# A nanobody against an Archaeoglobaceae thioredoxin domain protein

A methionine on one of the target's strands marked this site, its flexible, nonpolar side chain touching both the framework and CDR2 of the starting nanobody. The target was a thioredoxin domain protein from Archaeoglobaceae. All structures and outcomes here were computed, and none came from an assay.

Target sequence: MIKAIVFTSDSCPYCRIFEKIVLNELKRKFPIEFEVVNISKNPDLAEKFNIEIVPTLILVKDGKVIGGFMGFSDLKTAEAAIKKQLKANCYGKCP

Starting nanobody: DVQLQASGGGSVQAGGSLRLSCVASQNISNFSSLGWYRQVPGSQRERVALIQDEGTMYAGSVEGRFTISRDNAKNSIYLQMNNLKPEDSAVYYCRAATKKKYWGQGTQVTVSS

Numbering runs sequentially along each chain, not by an antibody scheme. The methionine, target Met70, lay against binder Arg47, Leu50 and Met57. Binder residues 52 to 55 gathered around target Lys64 and Val65, while binder Tyr37, Arg95 and Lys101 made polar contacts with target Glu52. Each mutant was made from, and compared with, the best design so far, called the template.

## The strand at target Val65 and the binder loops

Met57→Ile, in CDR2, was flagged as probably binding more tightly than the template. Methionine had rested on target Gly67, Gly68 and Met70. Isoleucine gave up Gly67, kept the others and reached Val65 and Phe69, while binder Glu63 gained contact with target Ala81. A compact, branched side chain may have fitted better over the backbone that the glycines left exposed. This mutant became the template.

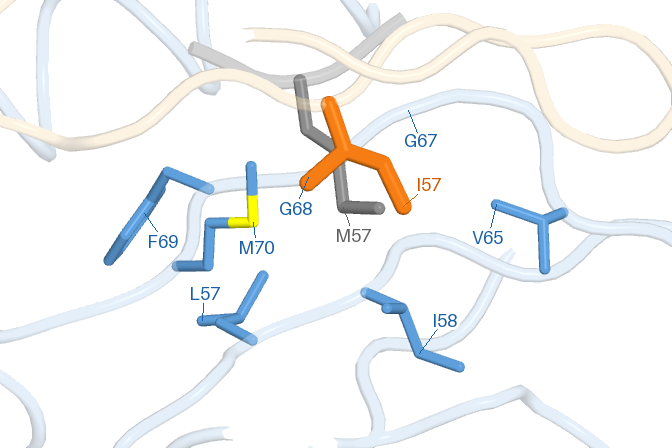
Met57→Ile, with the old side chain in gray, the new one in orange and target residues, including Val65, Gly68, Phe69 and Met70, in blue. Throughout, dashed lines are the polar contacts of just the one model drawn; only those that persist from model to model count as bonds in the text.

Modeling Ile28→Val, in CDR1, suggested that binding was unaffected. Neither residue made a lasting contact with the target, so removing a carbon probably changed nothing at the interface. The template kept Ile28.

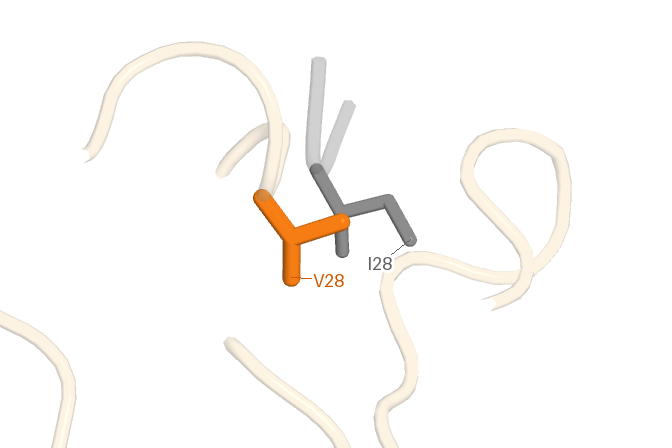
Ile28→Val, with no target residue near enough to be drawn.

The Glu54→His mutant, in CDR2, was expected to bind far less tightly than the template. Glutamate had leaned on target Lys64 and formed a salt bridge with it, while its backbone hydrogen-bonded to that of target Val65. The mutant could not be placed reliably on the target. Losing a negative charge beside the lysine may have contributed, and the edit was dropped.

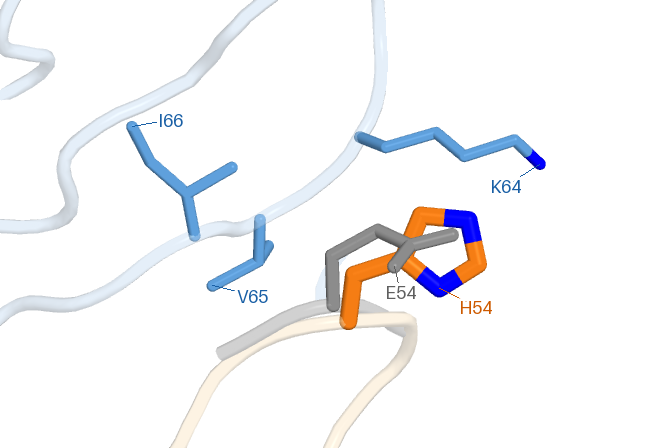
Glu54→His beside target Lys64, Val65 and Ile66.

Gly55→Lys, the next position along CDR2, came out as probably a much looser binder and was discarded. Glycine had made a main-chain hydrogen bond with target Val65, and no dependable arrangement emerged with lysine. Glycine allows backbone angles that other residues resist, so lysine may have strained the loop or simply lacked room.

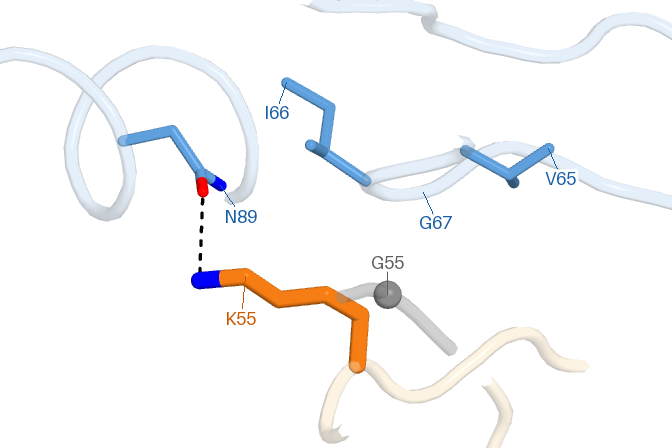
Gly55→Lys with target Val65, Ile66, Gly67 and Asn89.

When Tyr58→Asp was modeled in CDR2, binding appeared unchanged. Aspartate kept the backbone hydrogen bond to target Met70 and added one to Gly68. Binder Ala59 settled against Met70, but binder Glu63 lost contact with target Thr77 and Ala81. These gains and losses may have offset each other, and Tyr58 stayed.

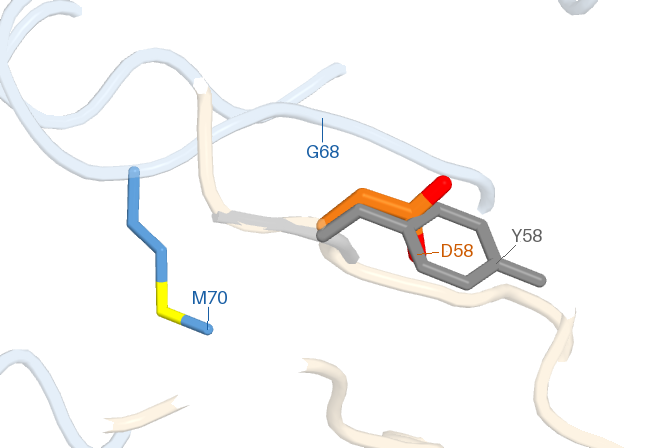
Tyr58→Asp alongside target Gly68 and Met70.

The Thr56→Phe mutant, also in CDR2, was predicted to bind about as well as the template. Both residues only grazed target Ile66, Gly67, Gly68 and Gln85, and binder Glu54 lost its packing against target Lys64. The ring apparently found no surface to bury itself against, and it was not adopted.

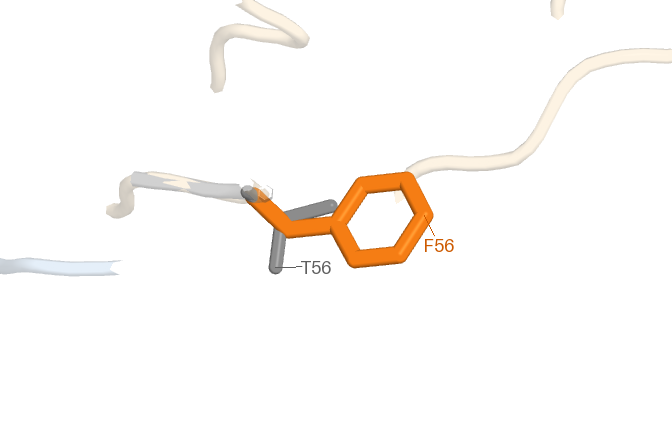
Thr56→Phe, with no target residue within drawing distance.

Ile57→Tyr was flagged as probably binding far more loosely than the template. Isoleucine had fitted against target Val65, Gly68, Phe69 and Met70, whereas the tyrosine mutant had no trustworthy placement. A rigid ring tipped with a hydroxyl may have been too large for a position so close to the target's backbone. Ile57 was retained.

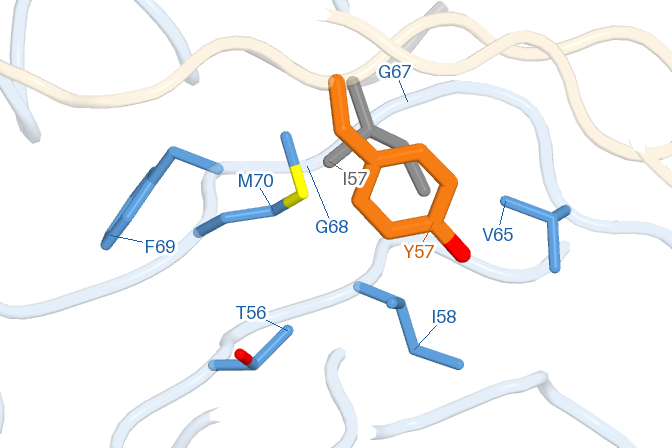
Ile57→Tyr among target Ile58, Val65 and Gly67 through Met70.

Modeling Gln52→Arg, in CDR2, pointed to severely impaired binding, so the edit was rejected. In the starting complex, glutamine had hydrogen-bonded to the backbone of target Phe49 and rested on Val65. The mutant's position on the target was uncertain. Its positive charge may have been unwelcome near target Lys48 and Lys64.

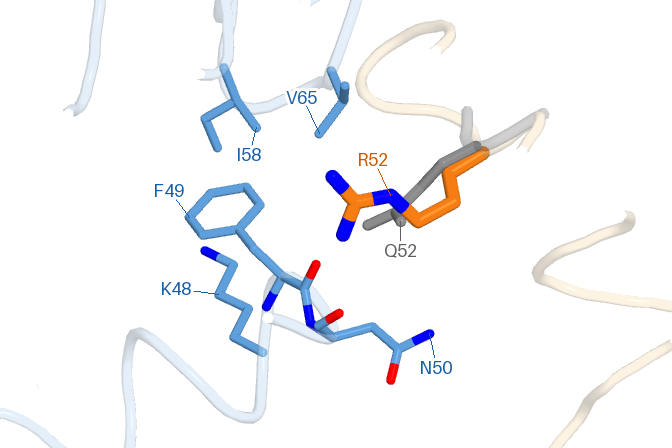
Gln52→Arg, overlaid on the template's pose, with target Lys48, Phe49, Asn50 and Val65.

## Target Met70 and the edges of the site

The Ala59→Ile mutant, in CDR2, was expected to bind more tightly than the template. Alanine had only brushed target Met70, while isoleucine packed against it. Binder Ile57 also traded its contact with target Val65 for one with Gly67. The larger aliphatic side chain probably helped by covering more of the methionine's nonpolar surface. The template now carried Ile57 and Ile59.

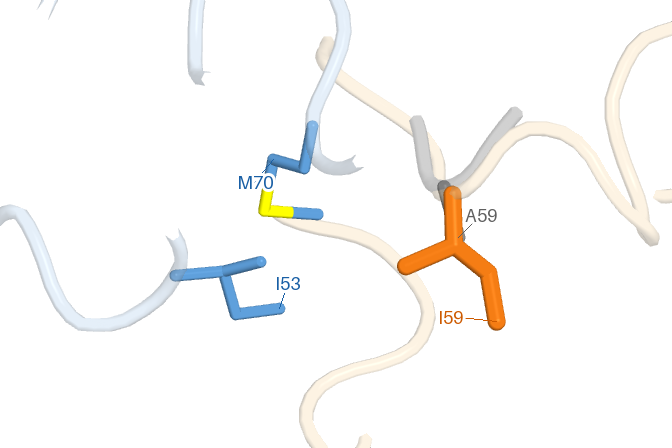
Ala59→Ile next to target Ile53 and Met70.

Glu54→His, tried on this new template, came out as probably a looser binder and was dropped again. Histidine preserved both the packing against target Lys64 and the backbone bond to Val65, although binder Lys101 lost its salt bridge to target Glu52. The local contacts did not explain the decline. An acid may have suited the lysine's surroundings even without a direct salt bridge.

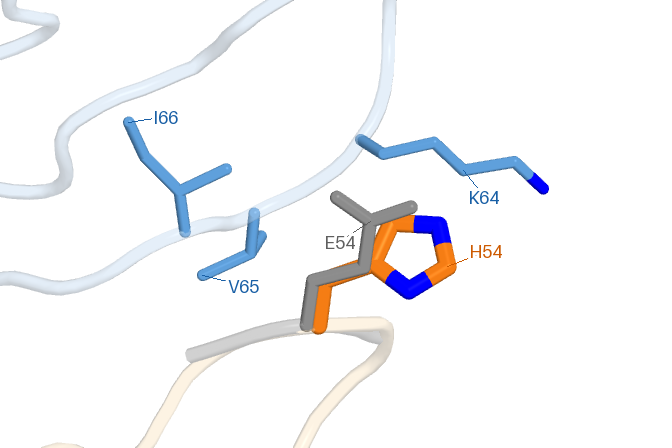
Glu54→His with target Lys64, Val65 and Ile66.

When Thr56→Tyr was modeled, it appeared to leave binding where it was. Tyrosine skimmed target Gly67, Gly68 and Gln85, as threonine had, but no longer reached Ile66. The bridge from binder Lys101 to target Glu52 vanished here too, making it a doubtful explanation for the previous result. Thr56 remained.

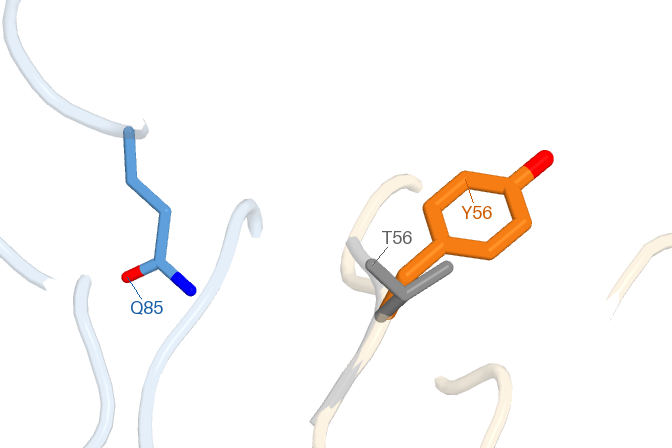
Thr56→Tyr near target Gln85.

The Ala97→Asp mutant, in CDR3, was predicted to hold the target more tightly than the template. Alanine had made no persistent contact, and aspartate touched target Asn50 only lightly. Binder Gln52 lost its hydrogen bond to the backbone of target Phe49, and binder Lys101 its bridge to target Glu52. A carboxylate may have suited this polar edge, but the contacts did not account for the gain. Asp97 joined the template.

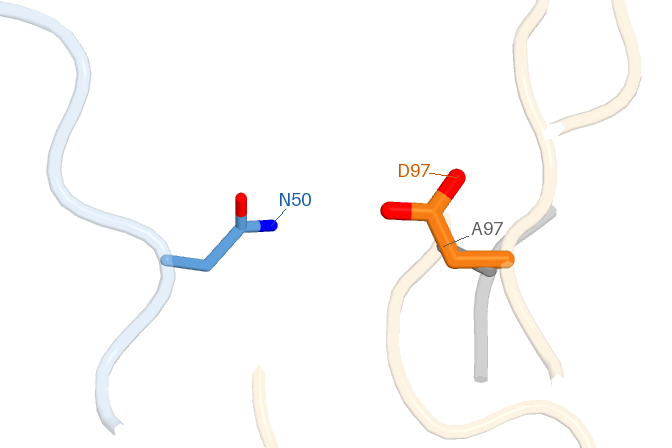
Ala97→Asp near target Asn50.

## CDR2 along target Lys64 to Met70

Ile57→Phe was flagged as probably a far looser binder and was set aside. Phenylalanine kept isoleucine's contacts with target Gly67 through Met70 and added Ile58 and Val65, so touching more of the target did not mean a better fit. Since this ring lacks tyrosine's hydroxyl, bulk or shape was the likelier problem for both aromatics.

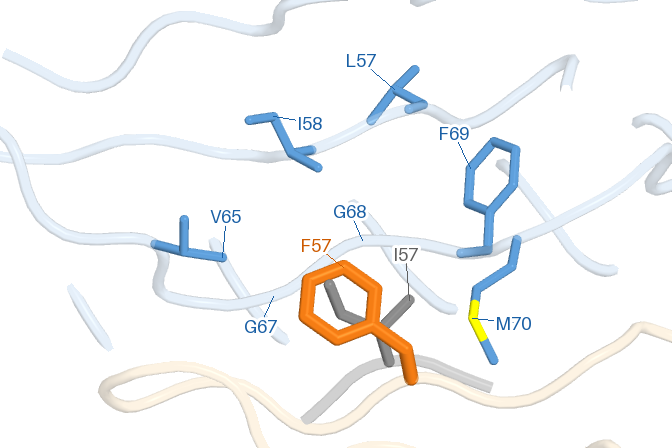
Ile57→Phe among target Ile58, Val65 and Gly67 through Met70.

Modeling Asp53→Asn, in CDR2, indicated little change in binding. Like aspartate, the similarly shaped amide lay against target Lys64 and Val65 and hydrogen-bonded to the Val65 backbone. Binder Gln52 gained a hydrogen bond to target Asn50. The negative charge therefore seemed dispensable, though the template kept Asp53.

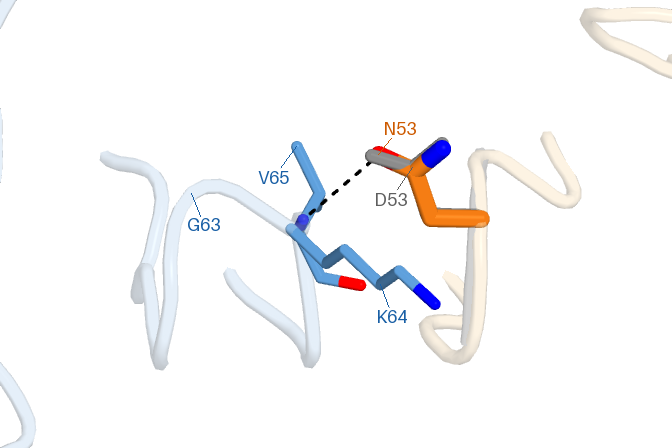
Asp53→Asn beside target Gly63, Lys64 and Val65.

The Asp53→Arg mutant was expected to bind much more weakly than the template and was not kept. Aspartate had sat closely against target Lys64 and Val65, but arginine yielded no convincing complex. Because neutral asparagine had been tolerated, the likely cause was arginine's length, its positive charge next to the lysine, or both.

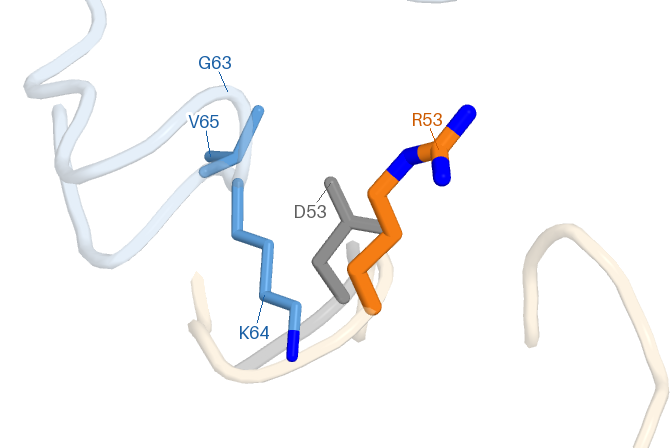
Asp53→Arg with target Gly63, Lys64 and Val65.

Ile57→Arg came out as probably binding far more loosely than the template. Isoleucine had covered the uncharged stretch from target Gly67 to Met70, and the mutant could not be positioned with confidence. Arginine would presumably have crowded this spot and buried a charge without a partner. Ile57 stayed.

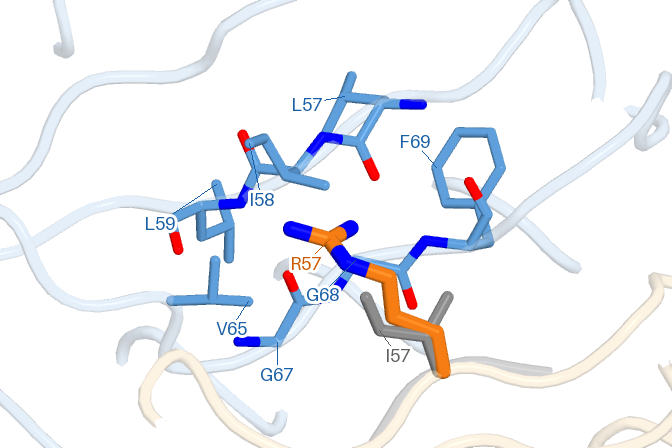
Ile57→Arg, overlaid on the template's pose, with target Ile58, Val65, Gly67, Gly68 and Phe69.

When Tyr58→Thr was modeled, it appeared to impair binding, and it was discarded. The backbone bond to target Met70 survived and binder Gly60 formed another, but binder Ile57 lost contact with target Gly67. The branched threonine may have shifted the neighboring backbone, although the contacts gave no clear cause.

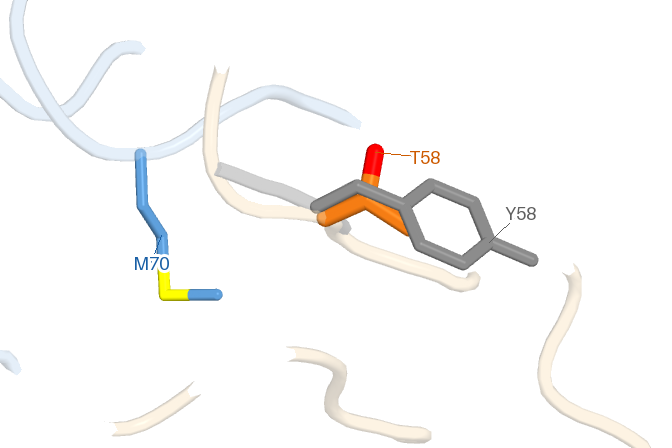
Tyr58→Thr alongside target Met70.

The Gln52→Tyr mutant was predicted to bind about as tightly as the template. Tyrosine kept the packing against target Val65 and restored the hydrogen bond to the Phe49 backbone. Binder Asp53, however, lost its hold on target Lys64 and Val65, which may have canceled any benefit. Size alone thus seemed unlikely to explain arginine's result here. Gln52 was retained.

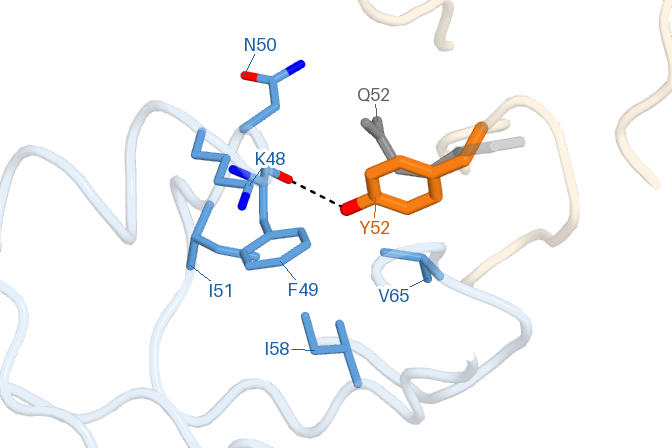
Gln52→Tyr with target Lys48, Phe49, Asn50 and Val65.

Tyr58→His was flagged as probably a much looser binder and was rejected. Tyrosine had paired through its backbone with target Met70, while the histidine mutant found no reliable placement. That backbone contact did not explain why aspartate was tolerated here when threonine and histidine were not.

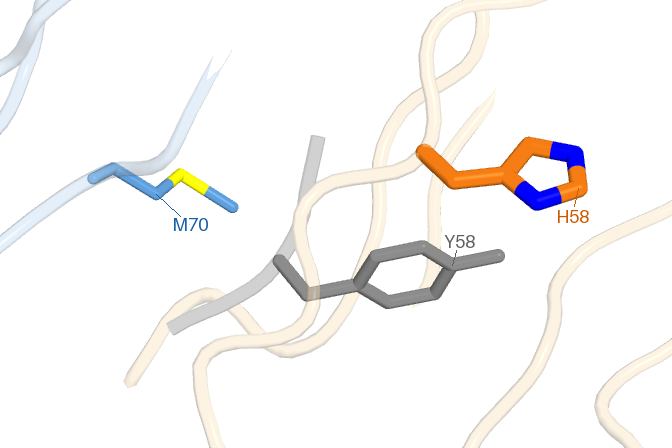
Tyr58→His, overlaid on the template's pose, beside target Met70.

## The whole interface

The best design combined Met57→Ile, Ala59→Ile and Ala97→Asp. It was predicted to bind far better than the starting nanobody, with moderate confidence in its modeled interface.

Final nanobody: DVQLQASGGGSVQAGGSLRLSCVASQNISNFSSLGWYRQVPGSQRERVALIQDEGTIYIGSVEGRFTISRDNAKNSIYLQMNNLKPEDSAVYYCRADTKKKYWGQGTQVTVSS

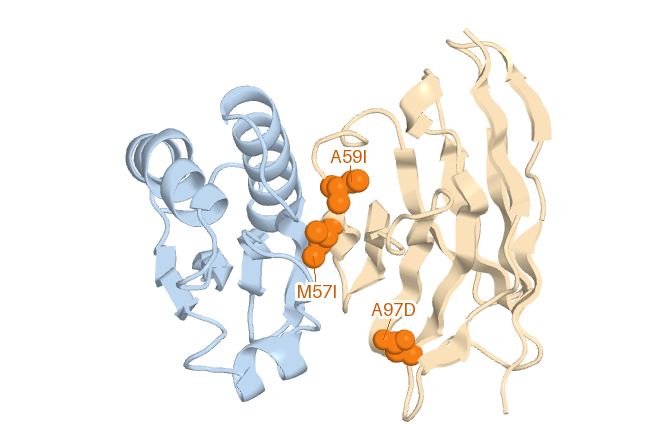
The final complex, with the target in pale blue, the binder in pale orange and binder Ile57, Ile59 and Asp97 as orange spheres.

The predictions favored a binder whose CDR2 paired backbone to backbone with the target, through Glu54 and Gly55 at target Val65 and through Tyr58 at target Met70. Branched aliphatic side chains completed the fit, with Ile57 over target Gly67 to Met70 and Ile59 against the methionine. At the polar edge, binder Ser33 and Arg47 bonded to target Asn50, and binder Tyr37, Arg47 and Arg95 engaged target Glu52. Aspartate was preferred to alanine at binder position 97, for reasons that remained unclear.

Elsewhere on the binder, the predictions favored glutamine or tyrosine at 52, a short polar residue at 53, glutamate at 54, glycine at 55 and tyrosine or aspartate at 58. The edits tried at 28 and 56 made little difference. The choices to avoid were aromatic rings at 57, histidine at 54 or 58, threonine at 58, and long, positively charged side chains at 52, 53, 55 or 57.